Biochemist: The target is an Hpt domain-containing protein from Methylobacterium, and the binder is a 68-residue minibinder.

Target sequence: MSQSRVDRAALDELEGVIGTEKLARLLDRFATSLATAFDGVDQGEAAYAREAHTLVSMSGMLGCSDLSQACRAFEQAAKLGGGDLAAQLAHLRSLRDETITALRDLREETHAAR

Starting design: MSMRERRERRRKKRGLKADFRRELGNRGLVLDFAAFIRRVAENAEGPSDKSIFSLMVEALEELAEEMA

Modelled complex:
């Protein structure tokens, strides 16, 4: 039923190597990076593209493939000069919010199991 | 660090490199993820966290060299 923005199967392998506690800390740091992404009121297209660039690998590795793909698409559109960057930025902000919610839900689930 | 701990660290690093290669797929993404983990390691709250995240950086950097 849940359409989580975080793929737990993708995280299982990393968890198996670094452990549950370290994975939780990594996800917390990722969520912190997301919390301020794309929020600058005076940021330009280049700044948003740089933020998207830094998020591609983090989101992809941490089971957030929808966000990763959207970040890649924004970078590409910004580089080529085509497309509706305002609409894509709105989409990125929506995915950011949904991803933060999913990470928070995962964190609460893990914390409660302790 | 004991010989057993050193051996376990090497085994863990090999496993991480395999996982990173499979999930990231290319050198650019490997280096980008390394930058993120390096920042996490720099801000780590304790030596245990700093140790594991530094190991991850080592794995990512070695993998990037292998992919060059």

How does the binder sit?

Structural biologist: It uses three helices. The first runs past the target's Glu13, Val17 and Met61. The second lays Phe33 and Phe36 on a patch formed by the target's Leu26, Phe30, Ser57, Met58 and Met61. The third meets the target's Ile18, Lys22 and Arg25. All structures and binding changes here are computed predictions, not measurements. Each round makes substitutions in the parent sequence, the best design so far.

Biochemist: Round 1 is D32H+F53D. Binder Asp32 hydrogen-bonds to target His53, and binder Phe53 rests against target Lys22 and Leu26. Does the pair strengthen, weaken or preserve binding?

Structural biologist: It weakens it greatly, by this estimate. No reliable pose emerges. Losing a hydrogen bond or putting a charge beside a leucine could each be responsible.

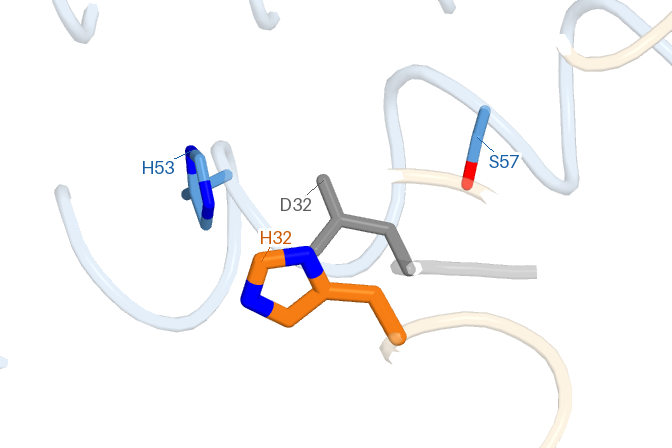
D32H near target His53 and Ser57, with the old side chain gray, the new one orange and target residues blue. These views use one predicted model apiece and draw its polar contacts as dashes; the discussion ignores those that don't recur across predictions.

Biochemist: Round 2 is K12M+S48Y. Binder Lys12 touches target Val17, and binder Ser48 hydrogen-bonds to target Lys22. Is this likely to harm binding?

Structural biologist: Yes, severe harm is predicted. The binder cannot be placed with confidence, so no contacts tell us which substitution is responsible.

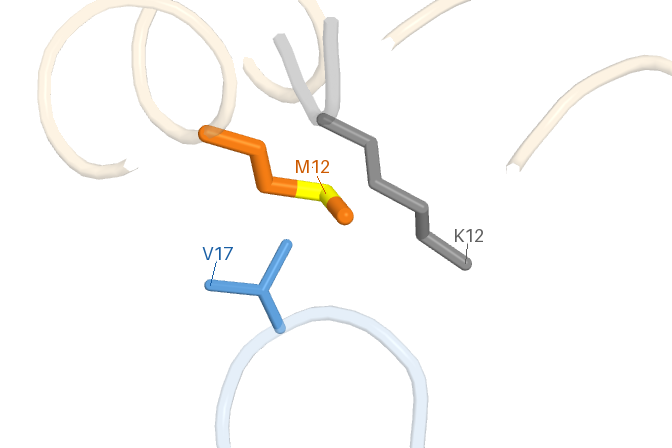
K12M beside target Val17.

Biochemist: Round 3 is F36M+F53D. Binder Phe36 covers target Leu26, Phe30 and Met58, while binder Phe53 meets target Lys22 and Leu26. Should these go into affinity maturation?

Structural biologist: No; they seem to undermine predicted binding badly, leaving the pose uncertain. F53D is suspect after two poor results, but it has a partner both times.

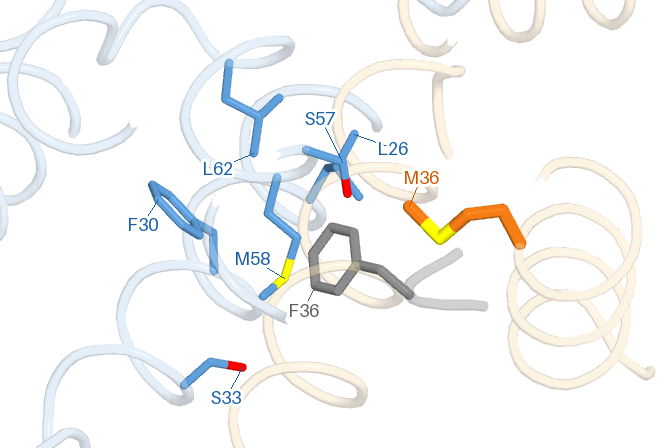
F36M, overlaid on the parent's pose, with target Leu26, Phe30, Ser33, Ser57, Met58 and Leu62.

Biochemist: Round 4 is L16W+N43A. Binder Leu16 leans on target Val17, and binder Asn43 grazes target Arg29. Does this make a weaker binder?

Structural biologist: Yes, far weaker in the prediction, with no dependable pose. Tryptophan may be too bulky there, though I cannot separate its effect from the alanine's.

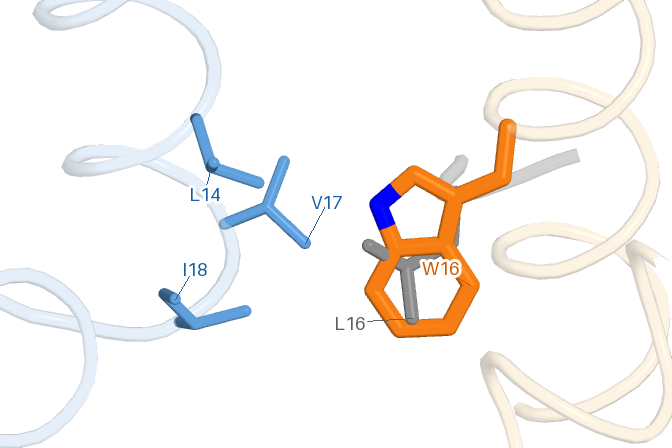
L16W with target Leu14, Val17 and Ile18.

Biochemist: Round 5 is E23R. Binder Glu23 lies against target Met61, close to the like charge of target Glu13. Is binding increased, decreased or unchanged?

Structural biologist: Greatly increased, as modelled. Arg23 forms a salt bridge with target Glu13, contacts target Ala10 and Met61, and hydrogen-bonds to that alanine's backbone. Turning repulsion into attraction probably explains the gain. E23R enters the parent sequence.

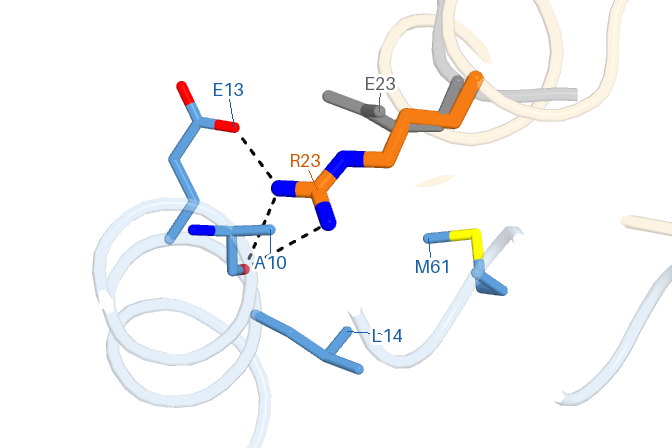
E23R with target Ala10, Glu13, Leu14 and Met61.

Biochemist: Round 6 is N43T, where binder Asn43 just reaches target Arg29. What is your best estimate for binding?

Structural biologist: It is preserved, by this estimate. Threonine makes the same glancing contact, and the parent sequence stays as it is.

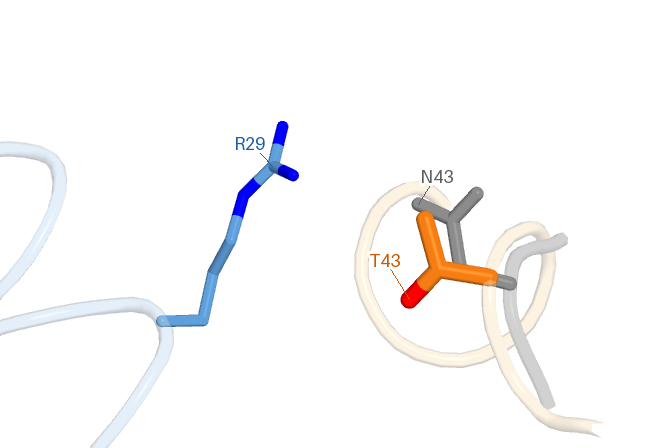
N43T beside target Arg29.

Biochemist: Round 7 is G15L+N43T. Binder Gly15 has no consistent contact, and binder Asn43 grazes target Arg29. Is the pair likely to be harmful?

Structural biologist: No, it is predicted to be beneficial. Leu15 now rests on target Val17, although binder Arg23 loses its hydrogen bond to target Ala10. Thr43 still only brushes target Arg29 and is neutral alone, so G15L probably supplies the gain, by adding contact or steadying the helix. Both substitutions are carried forward.

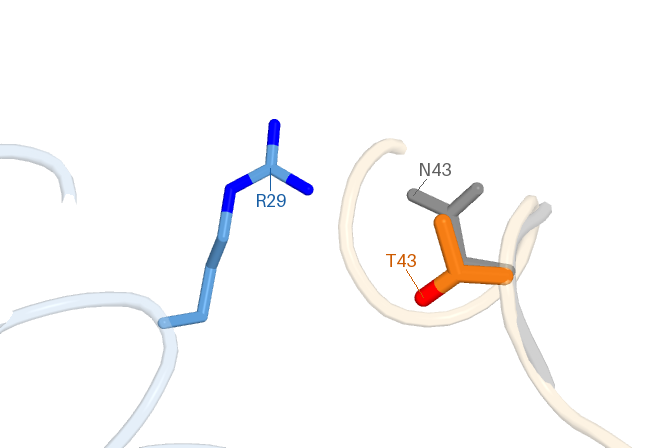
N43T, from this pair, with target Arg29.

Biochemist: Round 8 is L15K, replacing that leucine on target Val17. Should it go forward?

Structural biologist: It is optional; predicted binding seems unaffected. Lys15 still contacts the valine, presumably through its methylenes, and binder Arg23 gains hydrogen bonds to the backbone of target Ala10 and Met61. The position apparently does not require leucine, but the parent sequence keeps it.

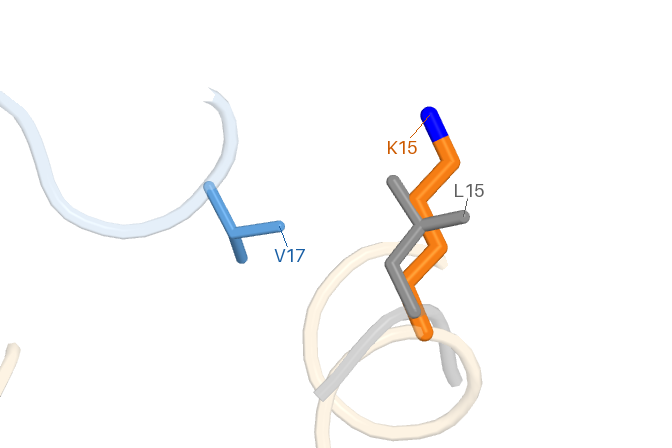
L15K beside target Val17.

Biochemist: Round 9 is L15F+D19G. Binder Leu15 sits on target Val17, while binder Asp19 touches target Met61 near the negative Glu13. Is this a weaker binder?

Structural biologist: No, computed binding is about the same. Phe15 only skims target Val17, and Gly19 hardly reaches target Met61. Relief from repulsion might offset the lost packing. Neither is kept.

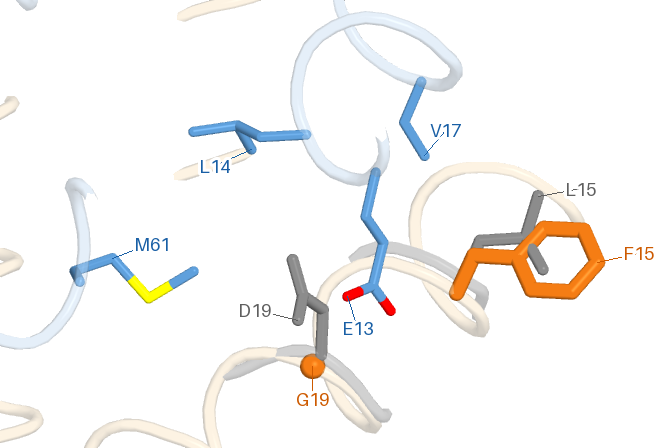
L15F+D19G with target Glu13, Leu14, Val17 and Met61.

Biochemist: Round 10 is I52K+M56G. Binder Ile52 contacts target Ile18 and Lys22, and binder Met56 contacts target Ile18 and Leu26. How would you classify the effect?

Structural biologist: Predicted binding is sharply decreased, and no convincing pose remains. Both nonpolar partners of target Ile18 disappear, and a positive charge arrives near target Lys22. Either could hurt.

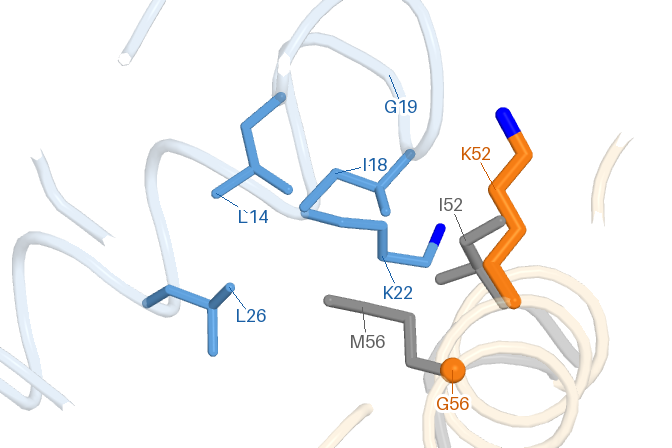
I52K+M56G with target Leu14, Ile18, Gly19, Lys22 and Leu26.

Biochemist: Round 11 is S48D. Binder Ser48 hydrogen-bonds to target Lys22. Does aspartate strengthen, weaken or preserve binding?

Structural biologist: It preserves it, by this estimate. Despite its complementary charge, Asp48 scarcely meets the lysine, while binder Arg23 regains its bond to the backbone of target Ala10. The serine's hydrogen bond looks dispensable, though Ser48 stays.

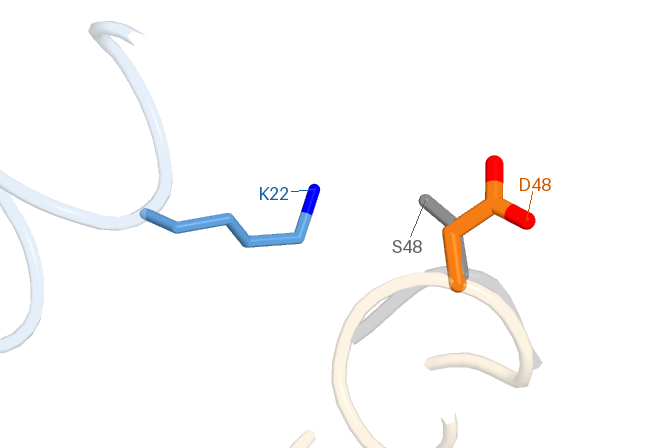
S48D beside target Lys22.

Biochemist: Round 12 is I52N, changing the isoleucine against target Ile18 and Lys22. Is that likely to be harmful?

Structural biologist: Yes, it is expected to be very harmful. Asn52 still meets target Lys22 but loses Ile18. Binder Lys12 also leaves target Val17, and Arg23's restored bond to target Ala10 does not compensate. A polar amide is probably a poor cover for this hydrophobic spot.

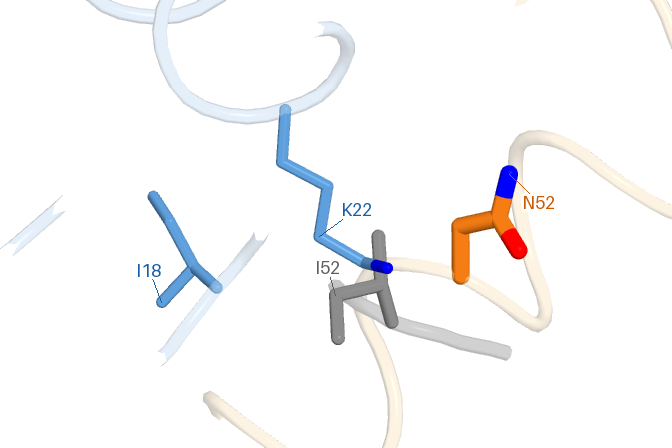
I52N with target Ile18 and Lys22.

Biochemist: Round 13 is F33M+F53Y. Binder Phe33 lies across target Ser57, Met58 and Met61, with a backbone hydrogen bond to the serine. Binder Phe53 meets target Lys22 and Leu26. Should these go forward?

Structural biologist: No; they seem to undermine modelled binding. Met33 keeps those neighbours but loses the hydrogen bond, and Tyr53 keeps only target Lys22. Either change might explain the decline, which comes despite binder Arg23 bonding to the backbone of target Ala10 and Met61.

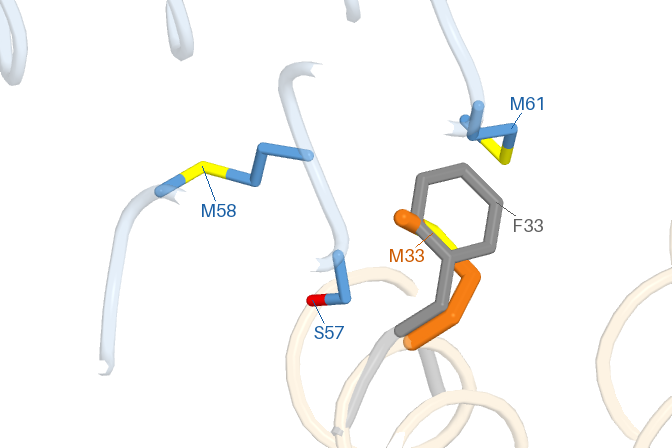
F33M with target Ser57, Met58 and Met61.

Biochemist: Round 14 is K12Y+F36L. Binder Lys12 touches target Val17, and binder Phe36 now rests on target Leu26, Arg29 and Met58. Does this weaken the binder?

Structural biologist: Yes, it is predicted to be far weaker, without a trustworthy pose. As in round 3, removing the ring at binder position 36 accompanies a large loss, but replacing Lys12 also accompanies one in round 2. The cause is ambiguous.

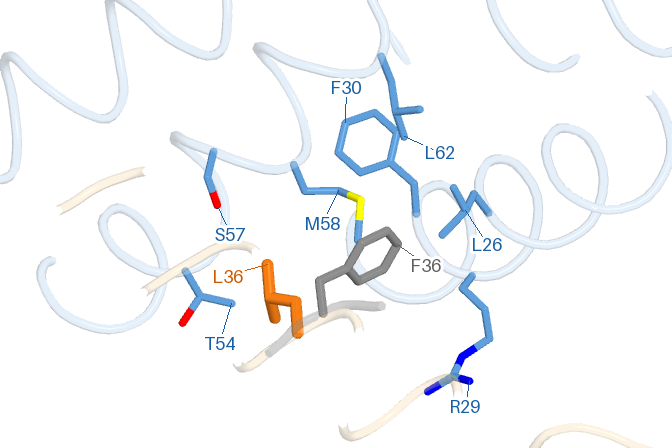
F36L with target Leu26, Arg29, Phe30, Thr54, Ser57, Met58 and Leu62.

Biochemist: Round 15 is T43S+D49S. Binder Thr43 brushes target Arg29, and binder Asp49 forms salt bridges with target Lys22 and Arg25. Is binding increased, decreased or unchanged?

Structural biologist: Essentially unchanged, as computed. Ser43 keeps the faint contact, while Ser49 has no lasting one. Those salt bridges may add little because water competes for the charges. The parent sequence stands.

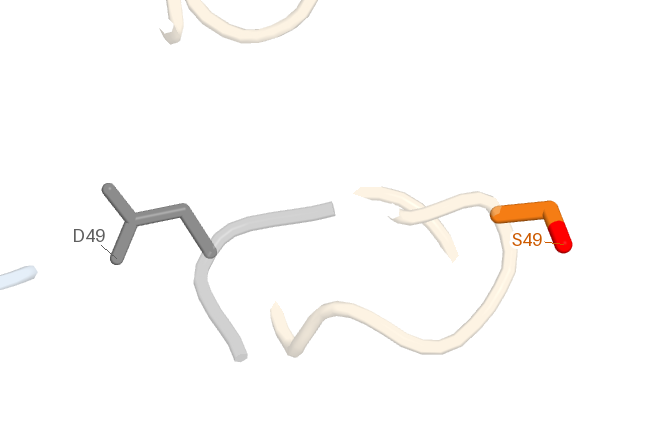
D49S, with the old binder overlaid on the new pose and no target residue near enough to draw.

Biochemist: Round 16 is D19I+F20Y. Binder Asp19 and Phe20 both touch target Met61, and the aspartate is near target Glu13. What is your estimate for binding?

Structural biologist: It is strengthened, by this estimate. Ile19 lies against target Glu13 and Met61, and Tyr20 stays on that methionine. Binder Arg23 bonds to the backbone of target Ala10 and Met61, though binder Phe53 leaves target Leu26. Isoleucine may remove repulsion while offering packing that glycine cannot, but the tyrosine could also contribute. Both join the parent sequence.

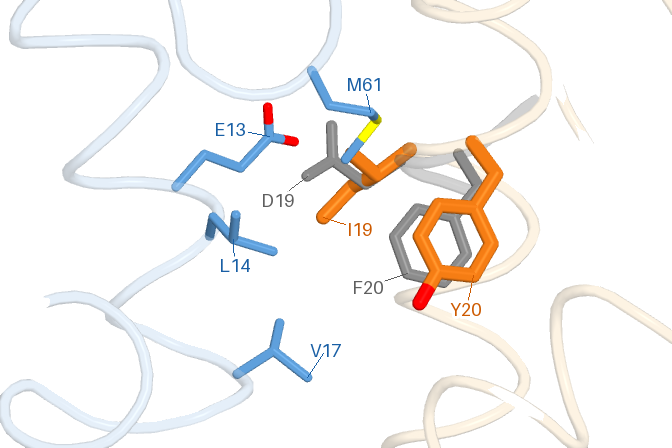
D19I+F20Y with target Glu13, Leu14, Val17 and Met61.

Biochemist: Round 17 is V40W. Binder Val40 sits against target Leu26 and Arg29. Is this likely to be harmful?

Structural biologist: Yes, harm is predicted. Trp40 keeps both contacts, but binder Phe33 loses its hydrogen bond to target Ser57, binder Phe36 leaves target Arg29, and binder Ile37 leaves target Leu26. The large ring may push the second helix out of position.

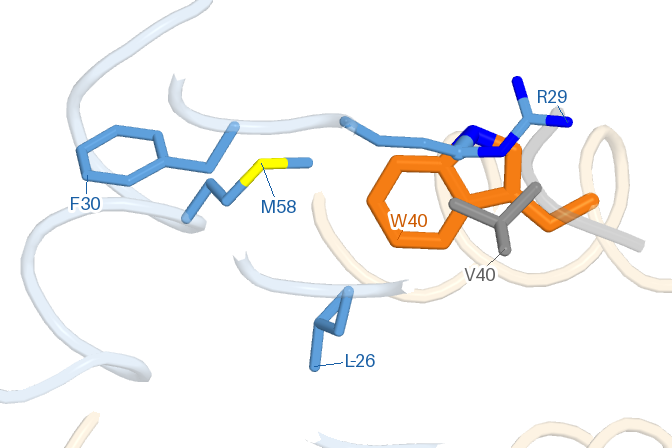
V40W with target Leu26, Arg29, Phe30 and Met58.

Biochemist: Round 18 is R22L+I37V. Binder Arg22 forms a salt bridge with target Glu13, and binder Ile37 contacts target Leu26. Do these belong in affinity maturation?

Structural biologist: They are optional; predicted binding seems unaffected. Leu22 makes no regular contact and Val37 only grazes target Leu26, but binder Phe53 picks up target Arg25 and Leu26. Binder Arg23 may be partner enough for the glutamate. Neither substitution is kept.

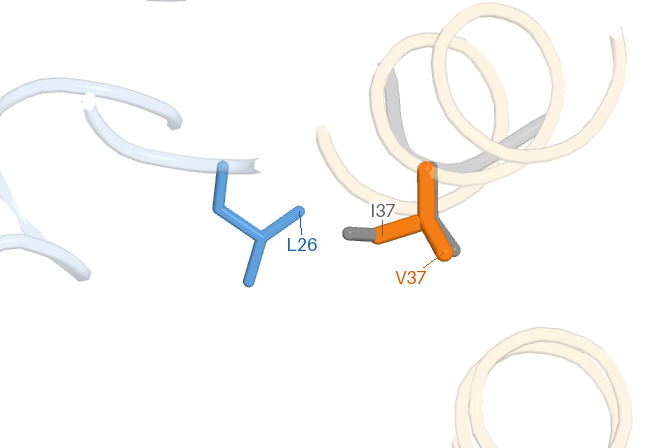
I37V beside target Leu26.

Biochemist: Round 19 is F36W+F53W. Binder Phe36 covers target Leu26, Arg29, Phe30 and Met58, and binder Phe53 touches target Lys22. Is this a weaker binder?

Structural biologist: No, modelled binding is about the same. Trp36 adds target Leu62, Trp53 adds target Arg25 and Leu26, and binder Arg39 no longer approaches the like charge of target Arg29. However, binder Phe33 and Ser48 lose their hydrogen bonds, so gains and losses may cancel. The parent sequence is retained.

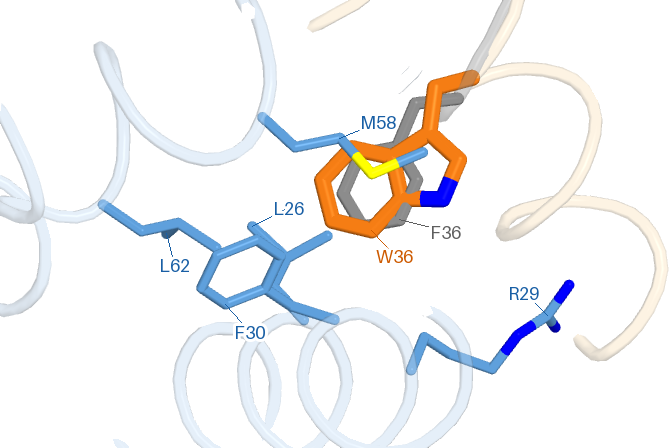
F36W with target Leu26, Arg29, Phe30, Met58 and Leu62.

Biochemist: Which design ranks best overall?

Structural biologist: The round 16 variant, carrying G15L+D19I+F20Y+E23R+N43T. Its predicted binding is far better than the starting design's, and its interface is modelled with confidence.

Final design: MSMRERRERRRKKRLLKAIYRRRLGNRGLVLDFAAFIRRVAETAEGPSDKSIFSLMVEALEELAEEMA

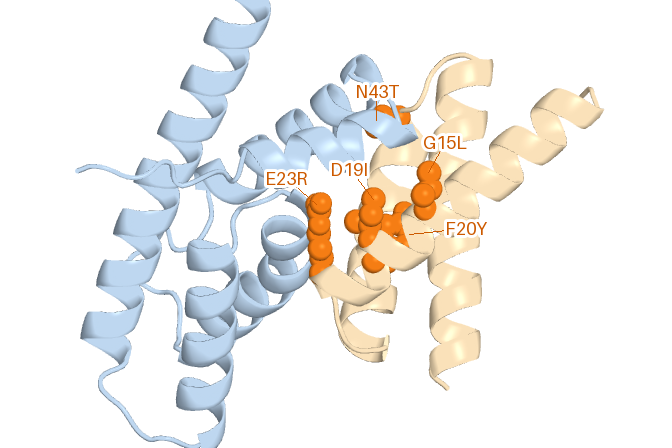
The final complex, with the target pale blue, the binder pale orange and side chains that differ from the start as orange spheres.

Biochemist: What does this target want from a binder?

Structural biologist: On the binder's first helix, the predictions most clearly favor arginine over glutamate at position 23, facing target Glu13. They also favor a side chain at 15 near target Val17, where leucine and lysine both serve, and Ile19 together with Tyr20 against target Met61.

On the second and third helices, they favor keeping the hydrophobic contacts. The firmest cases are a nonpolar residue at binder position 52, covering target Ile18, and a compact one at 40, beside target Leu26. Aromatic rings at binder positions 33, 36 and 53 also look preferable, though that evidence comes from paired substitutions. The polar contacts of binder Arg22, Ser48 and Asp49 each seem expendable, and position 43 accepts several small polar residues.

The predictions argue against an acid facing target Glu13, a polar group on target Ile18, and tryptophan's bulk at binder position 40. Less certainly, they also disfavor aspartate at binder position 53, tryptophan at 16 and replacing Lys12.